# Binding a periplasmic heavy metal sensor with a minibinder

The target is a periplasmic heavy metal sensor from Acidobacteriaceae, or possibly one domain of it. Its binding site is mostly helical, with some loop residues.

Target sequence: MTGNSTASGSSSGSGVQFGPPRRWWDDKSAMKTVGISSEQKKNMDAIFDANKPAILSSYQSFLKEQSKLSAISKNSQADKASLFAQIDAVNQARASLQKTVAQMYLEIRQVMSSQQIEKLEKLQ

Starting 76-residue minibinder: DDVRELIEKLMRKVRKILKDIDDDDDDDDKWFLKQLLKLSLKVLESMKNNSGLYSKEDIEEYENIFEIFLDVVKSD

A model of the two together, with the target as the first chain:
């Protein structure tokens, strides 16, 4: 967990995205450069589709916890324990979302050969 | 200030996507995505009204989180 210099804001963190953003395997130029077959693309699409519910659920949880933190921040009578607990809840929800996304990208990489992974990393 | 301006920029992006989804036919999957977009706007508006509590880096992190969600929305 990284520190943050703002008063009651969330901590700064590192991104979890690797390589080209979004669904890089939809980009025909990237597919051709990495050498992704039609069958591999189909498998990557299936992996993305299978992970959608977990990503959506984790995003929803993050938004709900952030909304609760925002409400506590407006309350001049909020006690320290409630504020700190809600900051922790937001950070836990953010970490859970990051893990969900990382798991999906790990599964997508499992479709690829080591040579393809090497080519993908050079596109960064 | 820079933080408020960054929040407003992200809000405009969310509103545009929400408008594009509203133009589509009724769909249960799209209903849930619309509710998440609306909640995103509510959260962003609250952050804008308290923009002094956030750094530029805080807002950039929220933008990164939103972009993950957009990858899901785009696939539909």
């Amino acid at each position: 967990m990284t520190g943050n210099s703002t008063a009651s804001g969330s901590s700064s963190g590192s991104g979890v995205q690797f390589g080209p953003p979004r669904r890089w395997w939809d980009d025909k130029s990237a597919m051709k450069t990495v050498g992704i077959s039609s069958e591999q693309k189909k498998n990557m699409d299936a992996i993305f589709d299978a992970n959608k519910p977990a990503i959506l659920s984790s995003y929803q949880s993050f938004l709900k916890e952030q909304s609760k933190l925002s409400a506590i921040s407006k309350n001049s009578q909020a006690d320290k324990a409630s504020l700190f607990a809600q900051i922790d809840a937001v950070n836990q929800a953010r970490a859970s979302l990051q893990k969900t996304v990382a798991q999906m990208y790990l599964e997508i990489r499992q479709v690829m050969s080591s040579q393809q992974i090497e080519k993908l990393e050079k596109l960064q | 200030d820079d933080v408020r301006e960054l929040i407003e920029k992200l809000m405009r992006k969310v509103r545009k996507i929400l408008k594009d989804i509203d133009d589509d036919d009724d769909d249960d999957d799209k209903w849930f995505l619309k509710q998440l977009l609306k909640l995103s706007l509510k959260v962003l508006e609250s952050m804008k009204n308290n923009s002094g509590l956030y750094s530029k880096e805080d807002i950039e992190e929220y933008e990164n989180i939103f972009e993950i969600f957009l990858d899901v929305v785009k696939s539909d």

The binder's second and third helices face hydrophobic and aromatic target residues, including F48, L56, Y59, F62, L63 and L97, along with the positively charged R22, K52 and R94. All structures and outcomes here come from computational predictions of the interface, not from measurements. Substitutions are always in the binder, and target residues are marked as such.

## The helical face and its edges

How is K13L+L33A+Y54P+D58E predicted to compare with the starting design: better binder, worse binder, or equivalent?

Result: A far worse binder, with no reliable bound structure. Originally, L33 rests against target L56, Y54 and D58 only graze the target, and K13 makes no lasting contact. Lost packing or a proline-distorted loop could contribute, but the four effects cannot be separated.

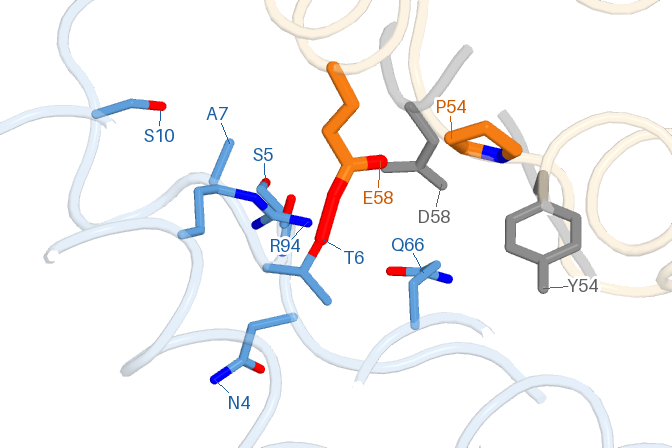
D58E and Y54P near target N4, Q66 and R94, with old side chains gray, new ones orange and target residues blue. These views use one predicted model apiece and draw its polar contacts as dashes; the discussion ignores those that don't recur across predictions.

If V72I were the only difference from the starting design, would predicted binding remain the same?

Result: No, it would increase. On the third helix, V72 sits against target F48, K52 and L56. Isoleucine keeps these contacts and also reaches target I55, so its extra carbon probably fills spare hydrophobic space. V72I is carried forward.

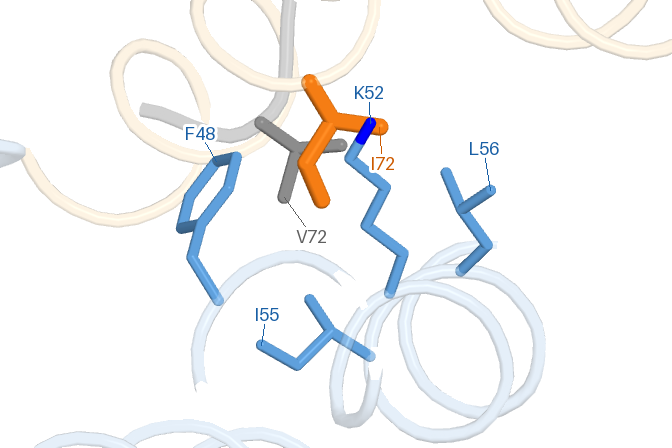
V72I among target F48, K52, I55 and L56.

Is predicted binding diminished in the I68L+S75L variant, relative to the best design so far?

Result: No, it is about the same. Leucine at 68 still touches target V101 and trades target Y105 for M104. Position 75 loses its hydrogen bond to target K52, while the second helix gains some packing. These shifts may offset one another, and neither substitution is kept.

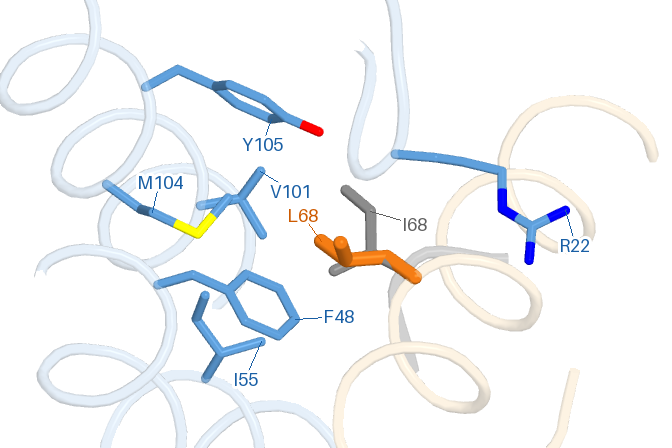
I68L beside target V101, M104 and Y105.

Is the L33D+S40K+Y62A+F66Y variant a predicted improvement over the best design so far?

Result: No, it is a large step backward, and the binder cannot be placed with confidence. Charges replace L33, which touches target L56, and S40, which hydrogen-bonds to target Y59. Alanine also removes the ring lying against target F62 and R94. Any of these could disrupt the helical face.

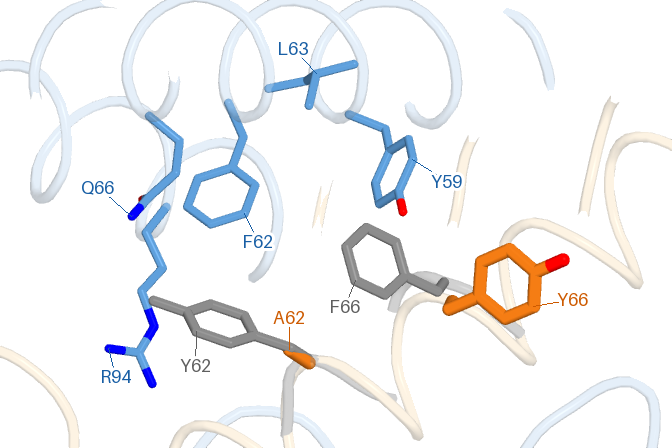
Y62A and F66Y near target Y59, F62 and R94.

Does E67R make a better, worse or equivalent binder in the prediction?

Result: A worse binder. E67, on the third helix, forms a salt bridge with target R22, whereas arginine finds no steady partner. A positive charge probably suits this arginine-bearing target loop poorly.

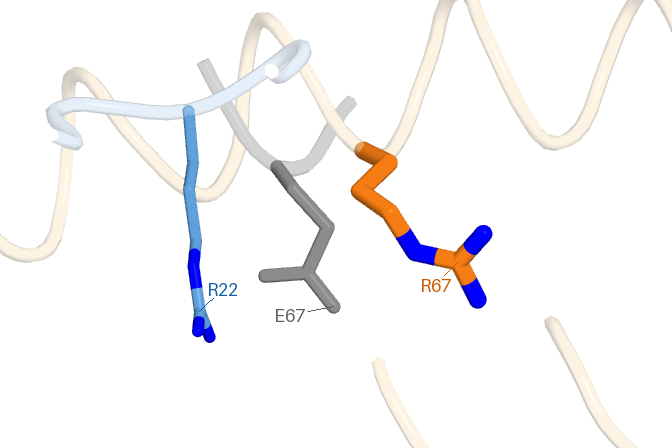
E67R beside target R22.

If L39W+Y62W+D71E+I72K were the only difference from the best design so far, would modelled binding remain the same?

Result: No, it would fall sharply, leaving no dependable bound arrangement. Lysine puts a charge where I72 nestles among target F48, I55 and L56, and the tryptophans add bulk at positions facing target L63 and F62. Buried charge and crowding are both plausible causes.

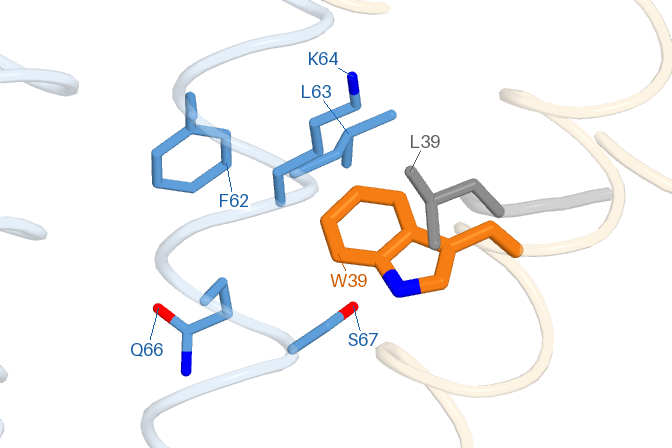
L39W near target L63, K64 and S67, with the variant laid onto the earlier design's pose.

## Around target Y59, L63 and Q66

Is computed binding diminished in the V43K+Y54F variant?

Result: Yes, greatly. V43, on the second helix, touches target L63 and Q66, but lysine retains only Q66. Loop position 54 loses its faint contact with target Q66, and new contacts between binder D71 and target R23 do not compensate. The loss of either the compact valine or the tyrosine hydroxyl may matter.

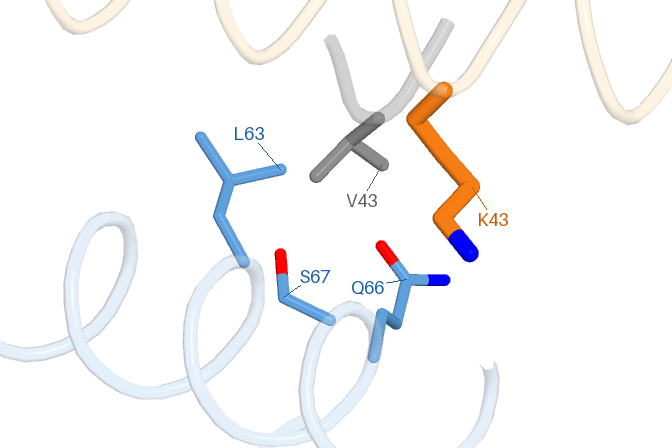
V43K beside target L63, Q66 and S67.

Is the F32G+S40Q+I68V+F69W variant expected to improve on the best design so far?

Result: No, it is a major setback, with no convincing bound structure. Glycine removes the ring that meets target Q60 and may loosen the helix, while valine shortens the side chain facing target V101 and Y105. Positions 40 and 69 both grow beside target Y59, possibly crowding it.

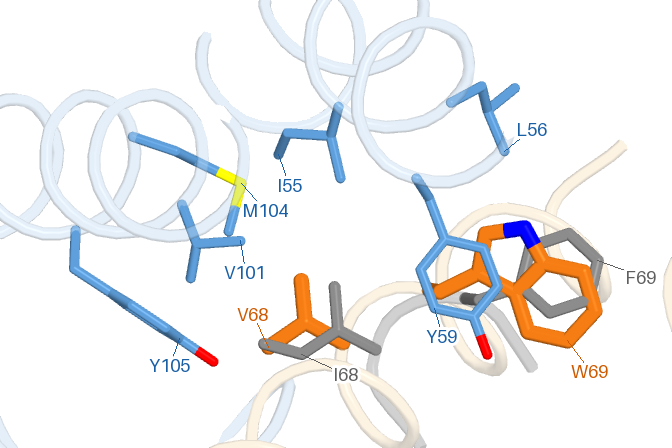
I68V and F69W near target L56, Y59, V101 and Y105.

How does D58N+E67K+F69R+D76E fare as a predicted binder: better, worse, or equivalent?

Result: Far worse, and the binder adopts a different pose. Salt bridges to target R22 and K52 disappear, as does the packing of F69 against target L56 and Y59. None of the new residues holds a steady contact. Arginine is probably a poor match for that hydrophobic patch, though it is not tested alone.

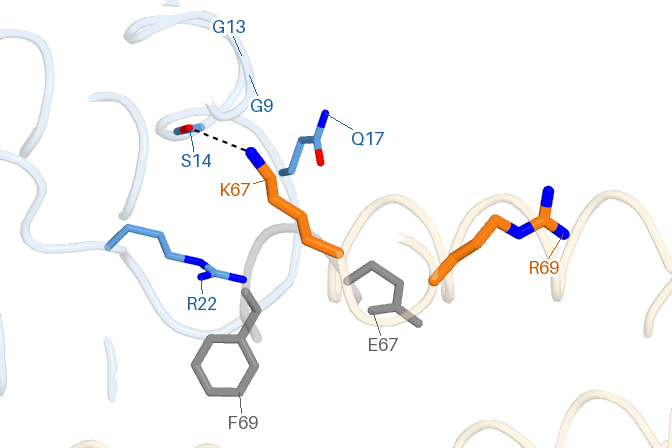
F69R and E67K with target S14, Q17 and R22, the old binder laid onto the new pose.

If only L33P+L36F+L39T+I65V were applied to the best design so far, would predicted binding stay the same?

Result: No, it would drop steeply, and no trustworthy pose emerges. The three original leucines meet target L56, Q60 and L63, while I65 meets target Y59 and L97. Proline may break the second helix, and the smaller residues at 39 and 65 offer less hydrophobic surface.

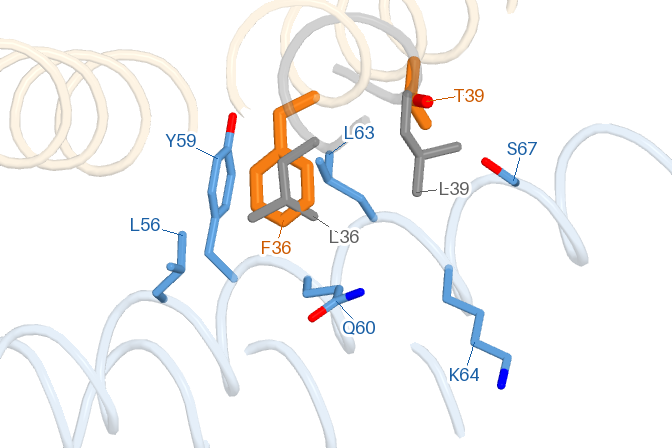
L36F and L39T near target Q60, L63 and K64.

Is modelled binding diminished in the Y62F variant?

Result: Yes, diminished. The binder's ring stays against target F62 but exchanges target R94 for L63, and binder F66 loses its packing with target Y59. Only a hydroxyl is removed, so in this design it may help position the ring.

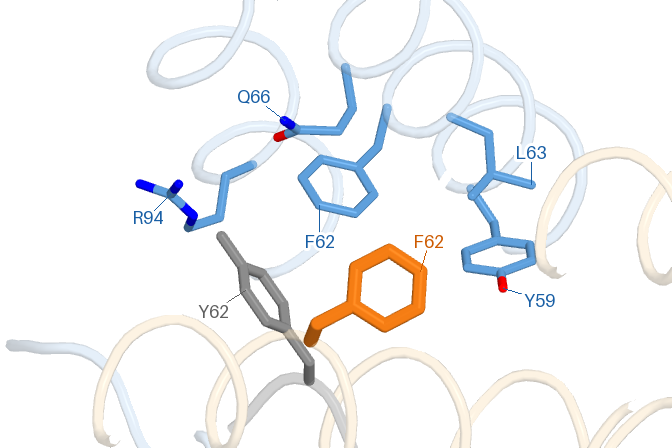
Binder Y62F among target Y59, F62, L63 and R94.

Is the V43A+Y62I+F69E+D71G variant a computed improvement over the best design so far?

Result: No, it is a long step backward, with the binder's placement left uncertain. Glutamate replaces the ring covering target L56 and Y59, glycine removes a salt bridge to target R22, and positions 43 and 62 shrink. Several losses probably add up.

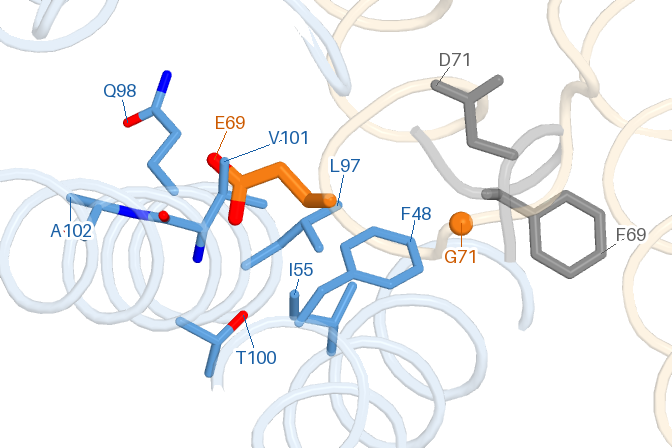
F69E and D71G with target F48, I55, L97 and V101, the variant laid onto the earlier design's pose.

Is S40L+F66H+F69L+D76N predicted to be a better binder, a worse one, or equivalent?

Result: A worse one. Position 40 gives up its hydrogen bond to target Y59 and touches target L63, while H66 supplies a new bond to that tyrosine. Leucine at 69 no longer reaches target L56, and the salt bridge from 76 to target K52 becomes a hydrogen bond. The losses apparently outweigh the gains.

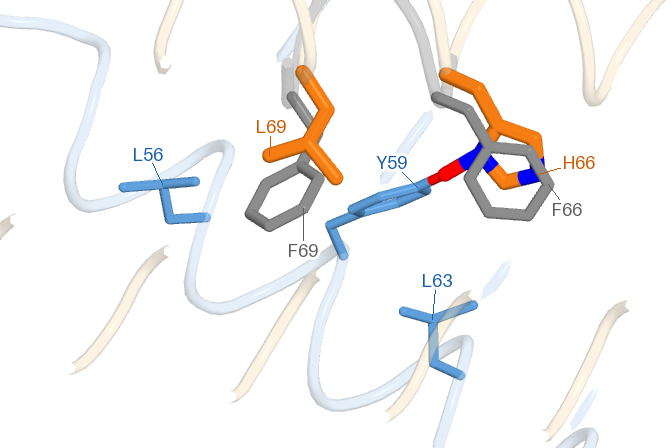
F69L and F66H beside target L56, Y59 and L63.

## The patch at target L97 and the polar rim

If F32I+V43L+I65L+K74E were the only difference from the best design so far, would computed binding remain the same?

Result: No, it would decrease greatly. Position 32 loses target Q60, position 43 trades target L63 for F62, and position 65 trades target Y59 for Q98. E74 turns a like-charge encounter with target R22 into a salt bridge, but this seems unable to offset the altered packing.

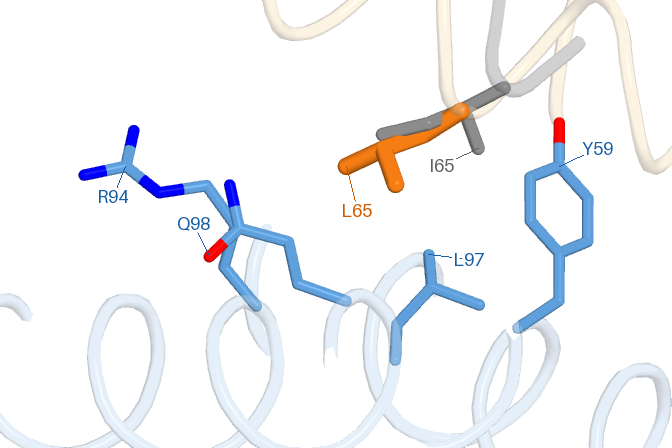
I65L among target Y59, R94, L97 and Q98.

Is predicted binding diminished in the L53N+I65F variant?

Result: No, it is enhanced. F65 keeps target Y59 and L97 and adds Q98, while loop position 53 has no steady contact before or after. The second helix gains packing around target L63, K64 and S67, although L33 and F66 lose packing and D76 loses its salt bridge. The larger ring is a plausible contributor but is not isolated. Both substitutions are carried forward.

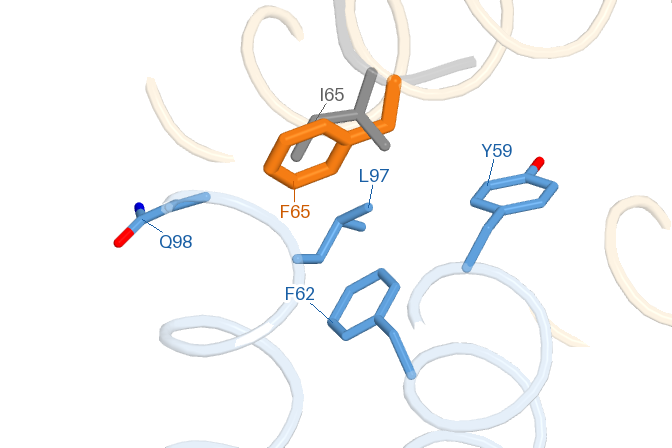
I65F among target Y59, F62, L97 and Q98.

Is the F32Y+L33F+F66L+S75T variant a predicted improvement over the best design so far?

Result: Yes, an improvement. Y32 keeps its packing against target Q60 and adds a hydrogen bond to it. F33 restores contact with target L56, and T75 touches target R23 while preserving the hydrogen bonds to target K52. Position 66 only brushes target Y59 either way. The gain may be shared, and all four are carried forward.

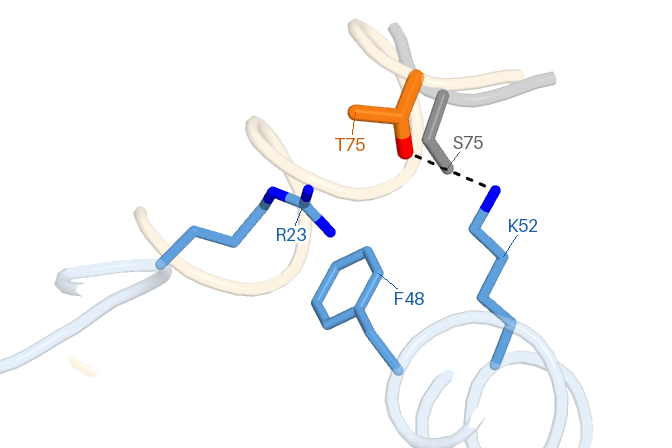
S75T beside target R23, F48 and K52.

What is predicted for Y62F+E67Q: better binder, worse binder, or equivalent?

Result: Equivalent, and the pair is not kept. Binder Y62 now already lies against target F62 and L63, and phenylalanine does the same, which may explain why removing the hydroxyl is tolerated here. Glutamine at 67 loses the salt bridge but stays against target R22, suggesting that a neutral contact can suffice.

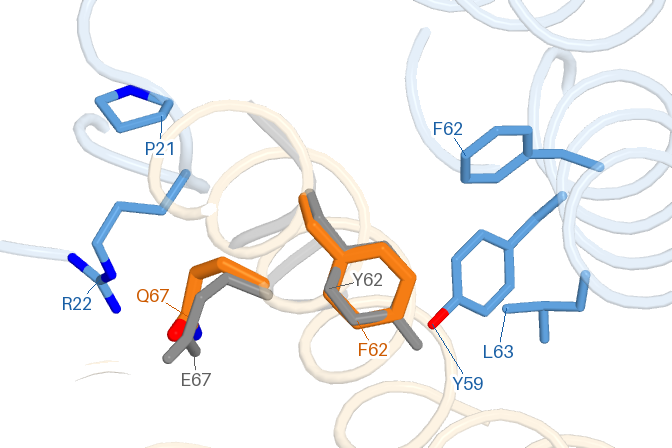
Binder Y62F and E67Q with target R22, F62 and L63.

If D58E+E61K+F65V+E67N were the only change to the best design so far, would expected binding hold steady?

Result: No, it would decrease. Lysine at 61 forfeits a salt bridge to target R94 and a hydrogen bond to target Q98, which valine at 65 also fails to reach. Position 58 loses its hydrogen bond to target N4, and N67 scarcely meets target R22. No single loss can be assigned the blame.

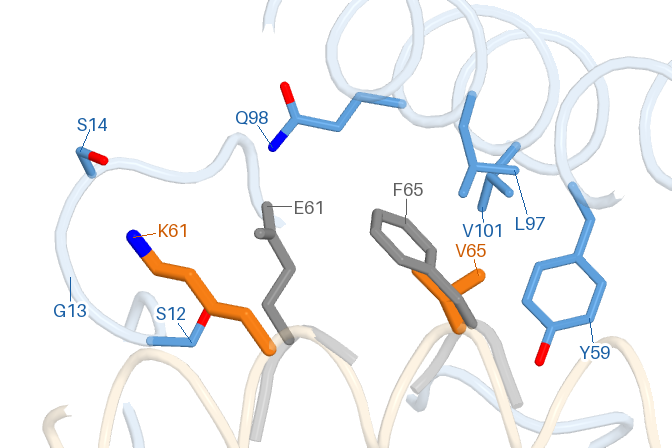
F65V and E61K near target S12, Y59, L97 and Q98.

Is computed binding diminished in the D71E variant?

Result: No, it is essentially unchanged. The longer side chain keeps target R23 and reaches target F48, but also approaches the negatively charged target D26. Added packing and repulsion may cancel, and D71 stays.

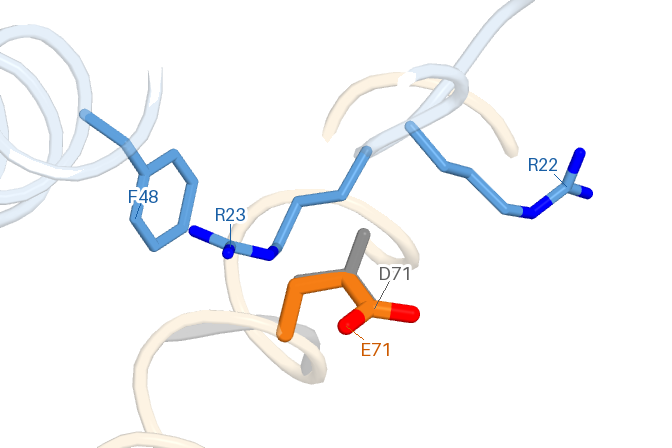
D71E beside target R22, R23 and F48.

## The whole interface

The best design overall carries F32Y+L33F+L53N+I65F+F66L+V72I+S75T. It is predicted to bind far better than the starting design, and its interface is modelled with confidence.

Final sequence: DDVRELIEKLMRKVRKILKDIDDDDDDDDKWYFKQLLKLSLKVLESMKNNSGNYSKEDIEEYENFLEIFLDIVKTD

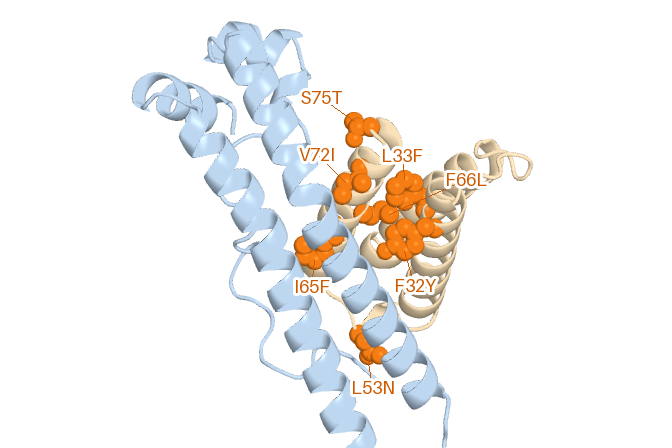
The final complex, with the target pale blue, the binder pale orange and side chains that differ from the start as orange spheres.

The predictions favor a hydrophobic stripe along the binder's third helix: an aromatic ring at 62 against target F62 and L63, phenylalanine at 65 against target Y59 and L97, phenylalanine at 69 against target L56 and Y59, and isoleucine at 72 reaching target F48 and I55. Only the gain at 72 is shown by a single substitution. On the second helix, they favor F33 against target L56, L36 against target Q60, and L39 and a compact V43 against target L63.

Around this core, they favor hydrogen-bonding side chains: Y32 for target Q60, a small S40 for target Y59, and T75 for target K52. Acidic residues suit the target's arginines, with E61 facing target R94, E67 facing target R22, and aspartate or glutamate at 71 facing target R23. Glutamine also appears tolerable at 67.

The predictions disfavor a positive charge at 67. Variants with several substitutions also argue, less directly, against lysine at 61, charges at 33, 40, 43, 69 or 72, tryptophan in the packed face, and proline or glycine within the contacting helices.